# A minibinder at the helical surface of a DUF4296 protein

Our target was a DUF4296 domain-containing protein from Prolixibacteraceae, or possibly one domain of it. Its binding site was mostly helical, with a stretch of loop alongside, and offered a mixture of hydrophobic, aromatic and charged side chains.

The target sequence: MKRTTHYFLLILLAVASFSCKEKKGFPKPDNLIKEKQMVDMLYDMHLNEAYANQYRFDKEIAKLESKDLYYSVLEKHGVADSVFAQSVVYYSSLPKVYERIYQQVVDRLNMLQEEANEKKEVNIQPEK

The starting minibinder, 92 residues long: SNAYLLVRVRPLAFALRFFLPFFERTLEESKDPEKNERARRIIEMAEELAPRAEELLRRLEAGEDAEEEAEEFEEDYFELLGEIREFLQKFA

A model of the two together, with the target as the first chain:
């Protein structure tokens, strides 16, 4: 008779407990780096990694630590490292958004590589 | 095909490289023992995940079956994100 009321209250308590979990995800930071600038910054990070690897035997470039290259990108874009960290946390907590951002970085890197290959192919072709 | 796993894993593996410099700088500049303890924990989590991510990417790119490892990596990555977010909310 009153037992269905008790089960309903128990179900409500379980739902409330589940709803109290942090399902809000990661709140958007006030100074979130916009997607376009995020793509530009991540692209610069990739270029710096490629540059460091290409010249890893150069005595002066081999002295550069990974953190030096990281902070040079932050300085270039005028972004505090806490703002960049908060932005990376936010975007990477949203897999579809972050995959879209990262795909734009990849596409830009691929275009750069294709342009370099085209110039190399033209320069290699012999005069006949 | 591992393409759908690589789309998920590569961006996260790349992002791991950005957390270490921030927290290493925190340890260099901070005198707060609670702040430093949390930063060290975050560094330890990131240092455990980074070589796992590199090996996982190598396997996935080689076409190996590593879907369970990819899911475990993503779960641990999101745990790391939670720790970083709490750190930033409290101290930043």
């Amino acid at each position: 008779m009153k037992r269905t009321t008790h089960y309903f209250l128990l179900i409500l308590l379980a739902v409330a407990s589940f709803s109290c979990k942090e399902k809000k995800g990661f709140p958007k930071p006030d100074n979130l780096i916009k997607e376009k600038q995020m793509v530009d910054m991540l692209y610069d990070m990739h270029l710096n990694e490629a540059y460091a690897n290409q010249y890893r035997f150069d005595k002066e470039i081999a002295k550069l630590e990974s953190k030096d290259l990281y902070y040079s990108v932050l300085e270039k874009h005028g972004v505090a490292d806490s703002v960049f960290a908060q932005s990376v946390v936010y975007y990477s907590s949203l897999p579809k958004v972050y995959e879209r951002i990262y795909q734009q970085v990849v596409d830009r890197l691929n275009m750069l590589q294709e342009e370099a290959n085209e110039k190399k192919e033209v320069n290699i072709q012999p005069e006949k | 095909s591992n393409a759908y796993l690589l789309v998920r894993v590569r961006p996260l593996a790349f992002a791991l490289r950005f957390f270490l410099p921030f927290f290493e700088r925190t340890l260099e500049e901070s005198k707060d023992p609670e702040k430093n303890e949390r930063a060290r924990r975050i560094i330890e989590m990131a240092e455990e995940l980074a070589p796992r991510a590199e090996e996982l990417l190598r396997r996935l790119e080689a076409g190996e079956d590593a879907e369970e490892e990819a899911e475990e990596f993503e779960e641990d990555y999101f745990e790391l994100l939670g720790e970083i977010r709490e750190f930033l909310q409290k101290f930043a």

The binder met this surface with two helices. Its first helix ran past the target's Tyr98, Met45 and Tyr70, while its third lay against the target's Val89, Ser92 and loop residue Phe26. Every structure and change in binding here came from computation, and none was measured. Each trial was built on the running best and compared with it, and its substitutions were kept only if it came out ahead.

## The middle of the first helix

Trial 1 combined F14M and R25K, and with this pair, predicted binding got better. The binder's Met14 kept the contacts that phenylalanine had made with the target's His46 and Tyr102, though not with Met45. Its Lys25 still rested against the target's Tyr71 and added a salt bridge to Asp81. That charge pair may have helped, but the substitutions were not tested separately. Both were carried forward.

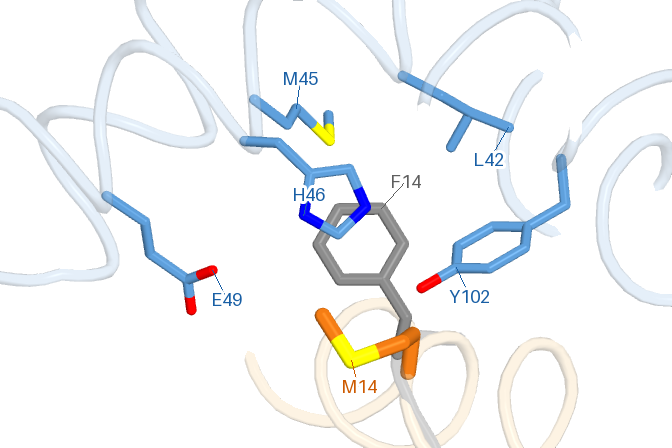
F14M near the target's Met45, His46 and Tyr102, with the old side chain in gray, the new one in orange and target residues in blue. In every panel, a dashed line is a polar contact in that particular model; only those that persist from model to model count as bonds in the text.

In trial 2, R17Y and F18V within the binding region strongly disfavored binding in the prediction. The binder's Arg17 had formed a salt bridge with the target's Glu49, whereas tyrosine only grazed Tyr70. Valine at binder position 18 gave up the target's Leu42 and Met45, meeting Phe84, Ala85 and Val88 as the binder shifted. A lost charge and a poorly filled hydrophobic patch were both plausible costs.

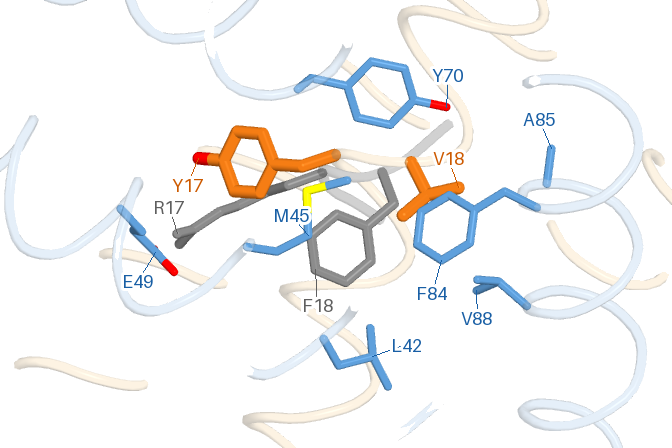
F18V and R17Y among the target's Leu42, Met45, Glu49, Tyr70 and Phe84.

The binder bearing R10Q and F18N, in trial 3, was predicted to engage the target far less tightly than the running best. Its position 10 had no stable partner before or after. Its Asn18 kept the backbone hydrogen bond to the target's Tyr70 and the contact with Phe84, but lost Leu42 and Met45. A small polar amide was probably a poor match for those greasy side chains.

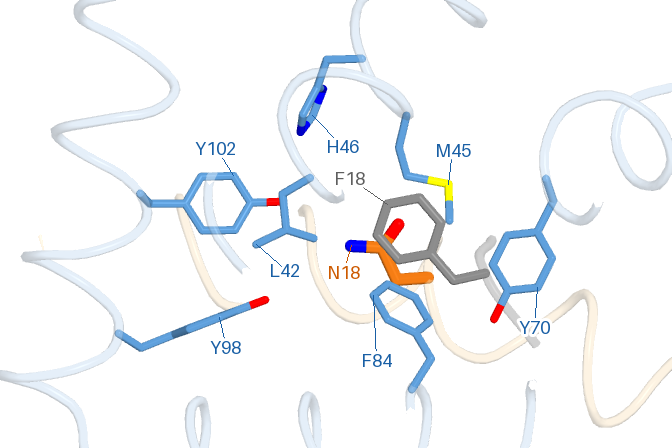
F18N with the target's Leu42, Met45, Tyr70 and Phe84.

## The target surface from Ala85 to Tyr102

Now, when it came to Y77T and I84W in trial 4, computed binding got worse. The binder's Tyr77 had leaned on the target's Ser92 and hydrogen-bonded to it, and the shorter threonine did neither. The binder's Trp84 touched the target's Ala85 as well as Val89, but binder Phe19 came away from Val88 and Val89, perhaps crowded by the larger ring.

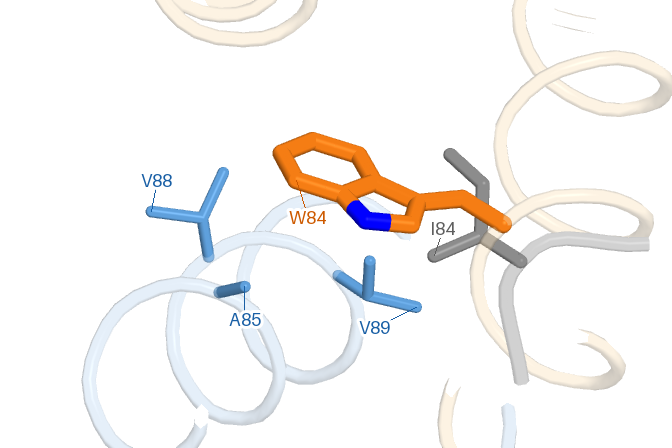
I84W beside the target's Ala85, Val88 and Val89.

Trial 5 placed P11M and R17H in the binding region, and these weighed heavily against predicted binding. Methionine at binder position 11 added contact with the target's Glu99 but lacked the backbone hydrogen bond to Tyr98 seen with proline. The binder's Val7 and Leu12 lost their partners too, and its His17 offered nothing in place of the salt bridge to the target's Glu49.

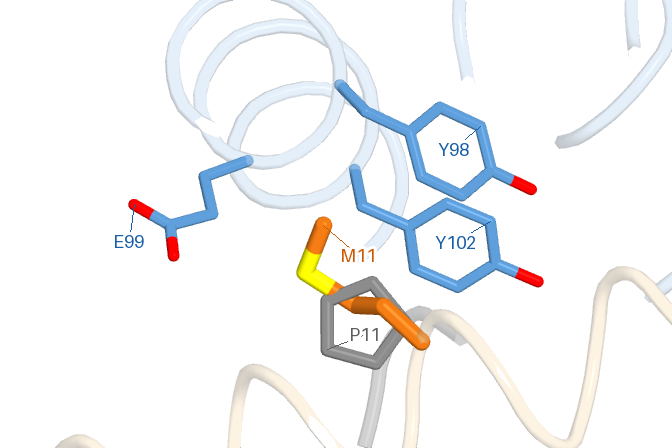
P11M next to the target's Tyr98, Glu99 and Tyr102.

With R8F and E54R, the binder of trial 6 was expected to hold the target less tightly than the running best. Its Arg8 had only brushed the target's Glu99, while phenylalanine settled against Pro95. Binder position 54, on the second helix, stayed out of the interface. Meanwhile the binder's Tyr77 let go of the target's Ser92, a loss that may have outweighed the new contact.

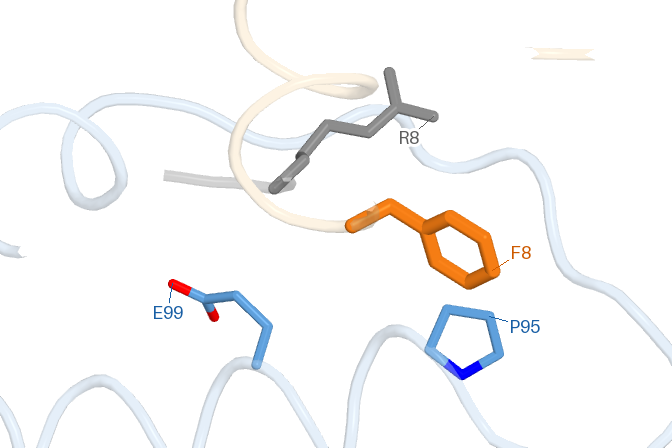
R8F with the target's Pro95 and Glu99.

As for A15V and A92G in trial 7, modelled binding got much worse. Valine at binder position 15 met the target's Tyr98 as alanine had, and the terminal glycine lost only faint contacts with the target's Ser82 and Gln86. However, the binder's Phe18 traded the target's Phe84 and its hydrogen bond to Tyr70 for contact with His46. Extra bulk one helical turn away may have displaced it.

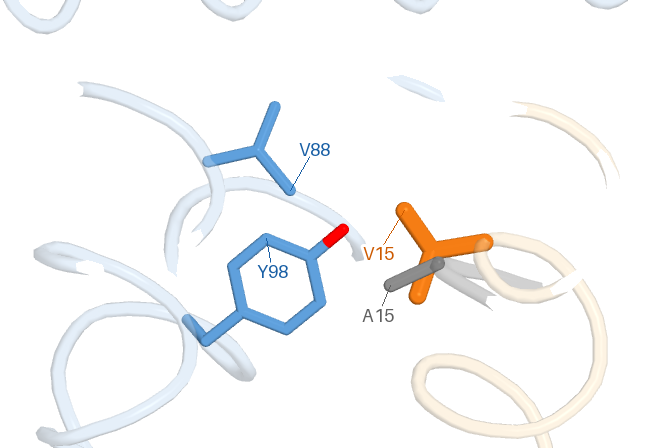
A15V alongside the target's Val88 and Tyr98.

## The hydrophobic patch and its surroundings

In trial 8, L12G and F18W within the binding region were predicted to favor binding. The binder's Gly12 gave up leucine's contact with the target's Tyr98. Its Trp18 kept the target's Leu42, Met45 and Phe84, along with the backbone hydrogen bond to Tyr70, and extended to His46 and Glu49. The broader indole ring plausibly covered this patch more fully, although it was never tested alone.

Nearby, the binder's Arg10 gained a salt bridge to the target's Glu99, its Pro11 exchanged the target's Tyr102 for Pro95, and its Met14 left the target's His46. Both substitutions joined the running best.

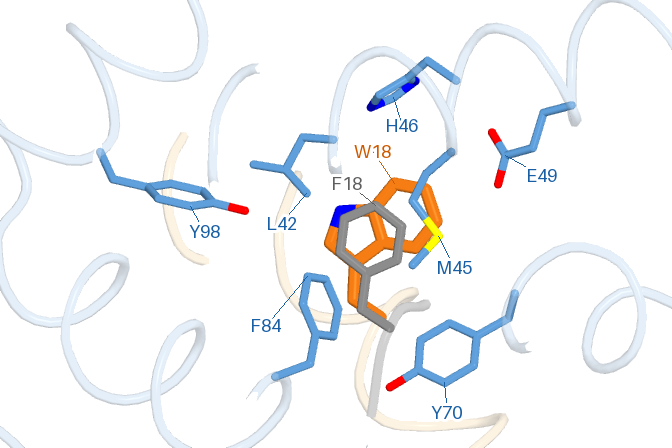
F18W among the target's Leu42, Met45, His46, Glu49, Tyr70 and Phe84.

The binder carrying P11S and R38E, in trial 9, had a weaker predicted grip than this new running best. Its Pro11 had touched the target's Pro95 and Tyr98, and serine retained only Tyr98. Binder position 38 made no lasting contact in either form. Proline's nonpolar ring may have suited the two target rings better than a small hydroxyl group did.

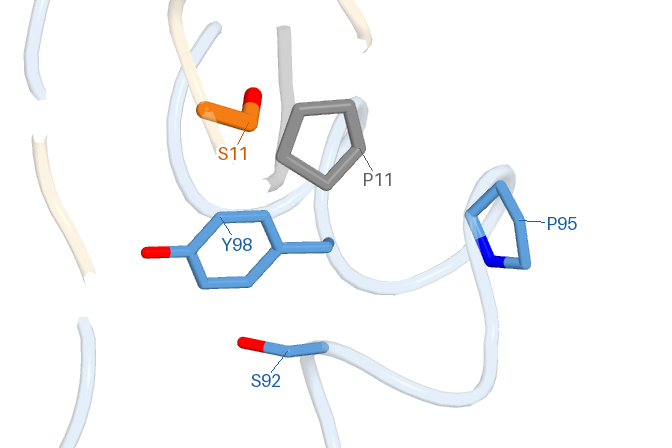
P11S near the target's Ser92, Pro95 and Tyr98.

When it came to R17N and F78N in trial 10, predicted binding fell sharply. The binder's Asn17, short and neutral, lost the salt bridge to the target's Glu49. Its Phe78 had lain against the target's Phe26 and Ser93, whereas asparagine merely skimmed Lys23. Both helices gave something up, so the cost could not be assigned to either.

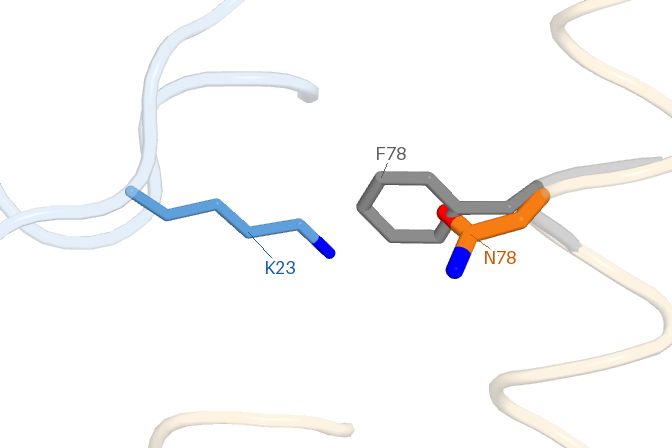
F78N and the target's Lys23, with the old binder laid onto the new pose.

## The flanks of the interface

Trial 11 introduced M14V and K25M, which strongly disfavored computed binding. The binder's Val14 still met the target's Tyr102, and its Met25 still met the target's Tyr71, so the contacts did little to explain the drop. Valine's lower preference for helices and the removal of lysine's charge were possible contributors.

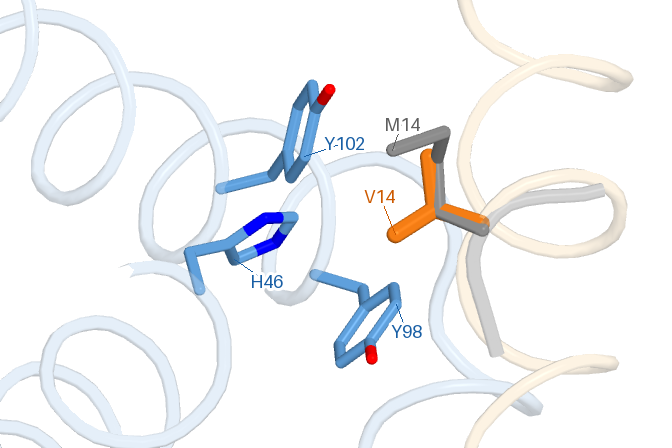
M14V with the target's His46, Tyr98 and Tyr102.

In trial 12, the binder bearing K25F and Y77L was modelled as engaging the target far less tightly than the running best. Its Phe25 preserved the contact with the target's Tyr71. Its Leu77, lacking tyrosine's length and hydroxyl group, lost the target's Ser92 altogether. The backbone hydrogen bond from binder Trp18 to target Tyr70 also disappeared, suggesting a disturbance beyond the substituted positions.

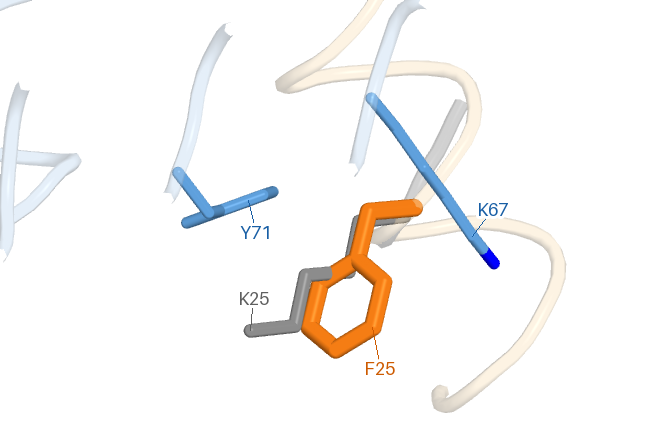
K25F beside the target's Lys67 and Tyr71.

Now, with E28D and I84M in trial 13, predicted binding got much worse. The binder's Glu28 had formed a salt bridge with the target's Lys67. Aspartate carried the same charge on a chain one carbon shorter, and apparently could not reach. The binder's Met84 stayed on the target's Val89, while its Arg10 lost the bridge to the target's Glu99.

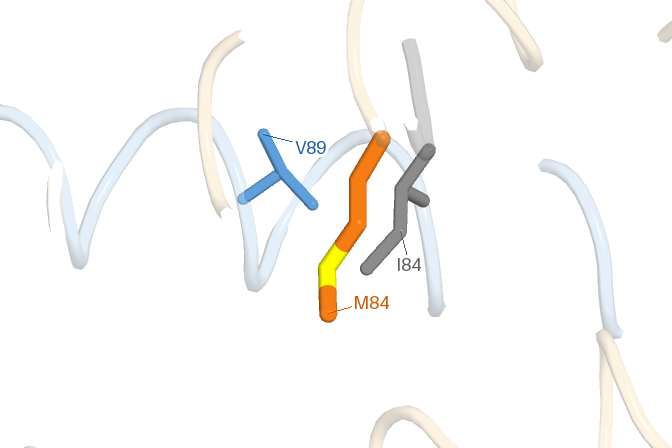
I84M next to the target's Val89.

R10Y and A92L, in trial 14, were strongly unfavorable for modelled binding. Tyrosine at binder position 10 replaced the salt bridge to the target's Glu99 with a contact to His46. The terminal leucine lay against the target's Ser82 and Gln86, where alanine had hardly reached Ser82. The binder also changed its seating, and its Pro11, Ala15 and Trp18 each lost a partner, which the new packing apparently did not repay.

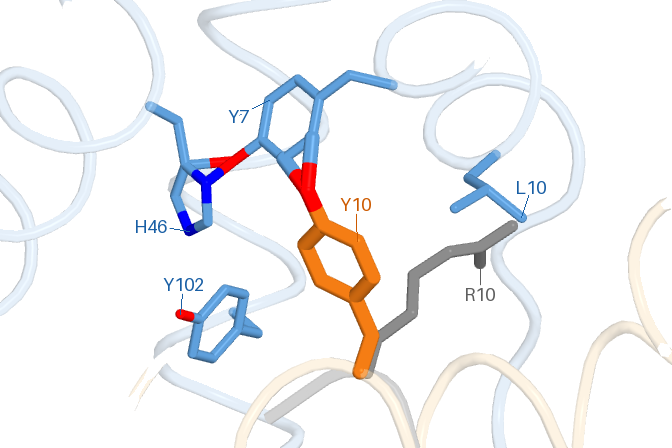
R10Y with the target's Tyr7, Leu10, His46 and Tyr102, the old binder superposed on the new pose.

## Around the target's Glu49, Ser92 and Glu99

The binder of trial 15, bearing A15G and R17Q, was expected to bind less tightly than the running best. Without alanine's methyl group, its position 15 scarcely reached the target's Tyr98. Its Gln17 stayed just within reach of the target's His46 and Glu49 but had no charge for a salt bridge. Glycine's flexibility may also have loosened the helix.

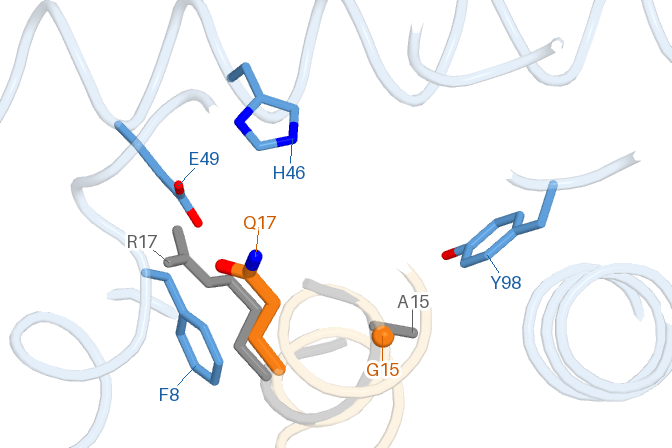
R17Q and A15G near the target's His46, Glu49 and Tyr98, with the old binder laid onto the new pose.

In the case of M14V and R17Y, trial 16, computed binding dropped steeply. The binder's Val14 touched the target's His46 in addition to Tyr102, but its Tyr17 found no stable partner. The salt bridges to the target's Glu49 and Glu99 both vanished, and one gained between binder Lys25 and target Asp81 seemed insufficient to compensate.

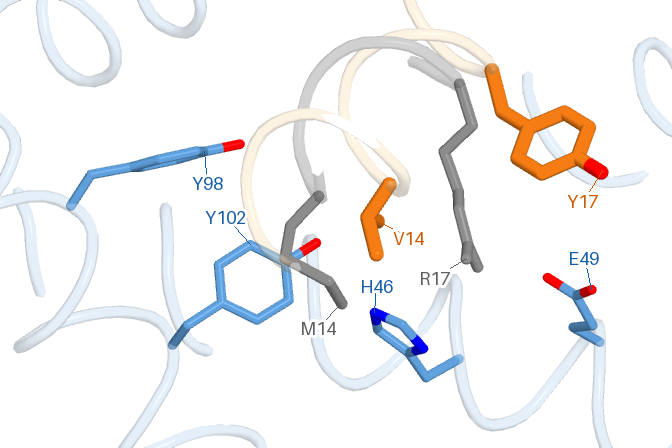
M14V and R17Y among the target's His46, Glu49, Tyr98 and Tyr102.

In trial 17, R17H and L81I within the binding region disfavored predicted binding. The binder's Ile81 kept leucine's contacts with the target's Phe26, Val89 and Ser93, and its His17 made a hydrogen bond to the target's Glu49 in place of the salt bridge. Here and in trial 15, some contact with Glu49 survived, and the setback was smaller than with the other replacements of binder Arg17. That hinted at partial compensation, though the accompanying substitutions differed.

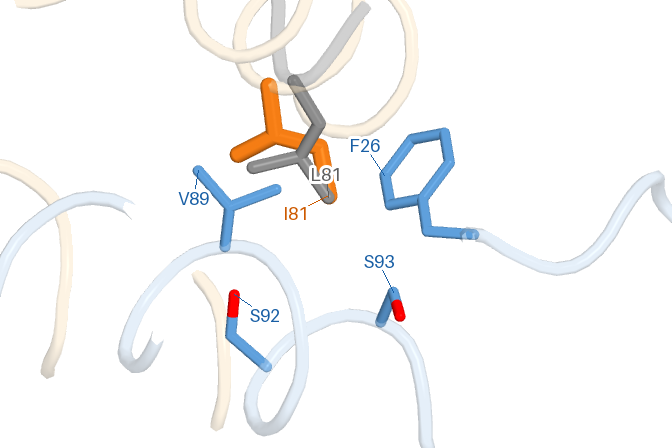
L81I with the target's Phe26, Val89, Ser92 and Ser93.

The binder with Y77N and L81I, in trial 18, was predicted to hold on far less tightly than the running best. Its Asn77 lost the hydrogen bond and packing with the target's Ser92, and this time its Ile81 kept only the target's Phe26. Since isoleucine had preserved its contacts in trial 17, the binder's Tyr77 may have helped to seat this stretch of the third helix.

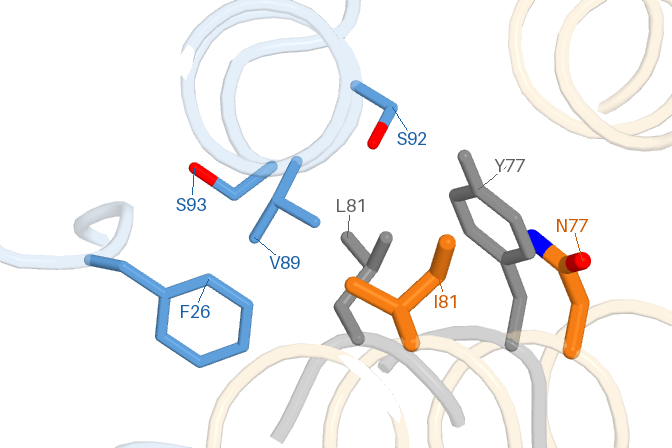
L81I and Y77N alongside the target's Phe26, Val89, Ser92 and Ser93.

When it came to R10G and M14I in trial 19, predicted binding got far worse. In the running best, the binder's Arg10 had paired with the target's Glu99, and its Met14 had rested on the target's Tyr102. The variant could not be placed reliably on the target, so there were no trustworthy new contacts to explain the result.

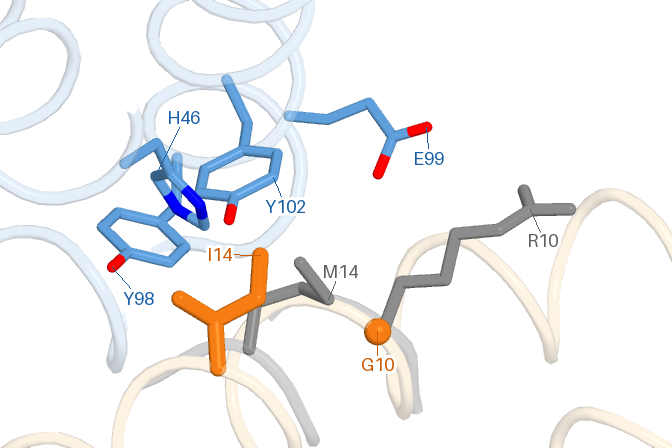
M14I and R10G near the target's His46, Tyr98, Glu99 and Tyr102, with the variant laid onto the earlier design's pose.

## The whole interface

The overall best was the design from trial 8, carrying L12G, F14M, F18W and R25K. Its predicted binding was far better than that of the start, and its interface was modelled with confidence.

Its sequence: SNAYLLVRVRPGAMALRWFLPFFEKTLEESKDPEKNERARRIIEMAEELAPRAEELLRRLEAGEDAEEEAEEFEEDYFELLGEIREFLQKFA

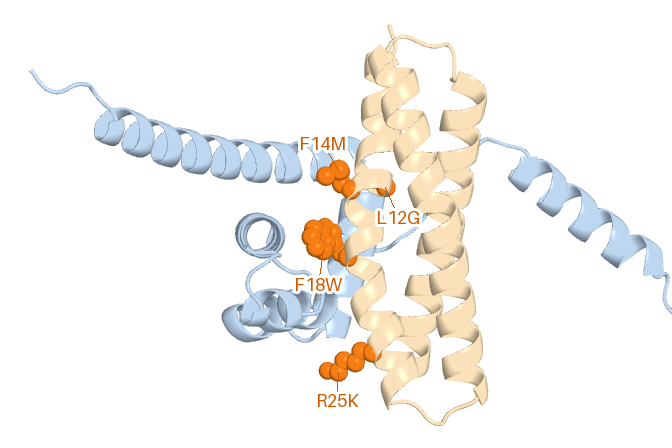
The final complex, with the target in pale blue, the binder in pale orange and the side chains that differ from the start as orange spheres.

So what did this target want? Because substitutions came in pairs, the preferences at single positions remained inferences. On the binder's first helix, the predictions favored a large aromatic residue at position 18, with tryptophan spanning the target's Leu42, Met45, His46 and Phe84. Around it they favored proline at 11 and alanine at 15 against the target's Tyr98, and methionine at 14 against Tyr102. They also favored long charged side chains, with binder Arg10, Arg17 and Glu28 pairing with target Glu99, Glu49 and Lys67, respectively. The binder's Lys25 lay against the target's Tyr71, but its bridge to Asp81 came and went, and was absent from the final model.

On the third helix, the predictions favored tyrosine at 77 for the target's Ser92, and hydrophobic Phe78, Leu81 and Ile84 for the surface formed by the target's Phe26, Val89 and Ser93. The binder's Phe19, Pro21, Phe22, Arg85 and Leu88 also lined the interface but were never varied.

The designs predicted to fare worse pointed to what to avoid in the binder: small or polar residues at 18, beta-branched ones at 14 or 15, loss of the aromatic rings at 77 and 78, and neutral or shorter replacements for Arg10, Arg17 and Glu28.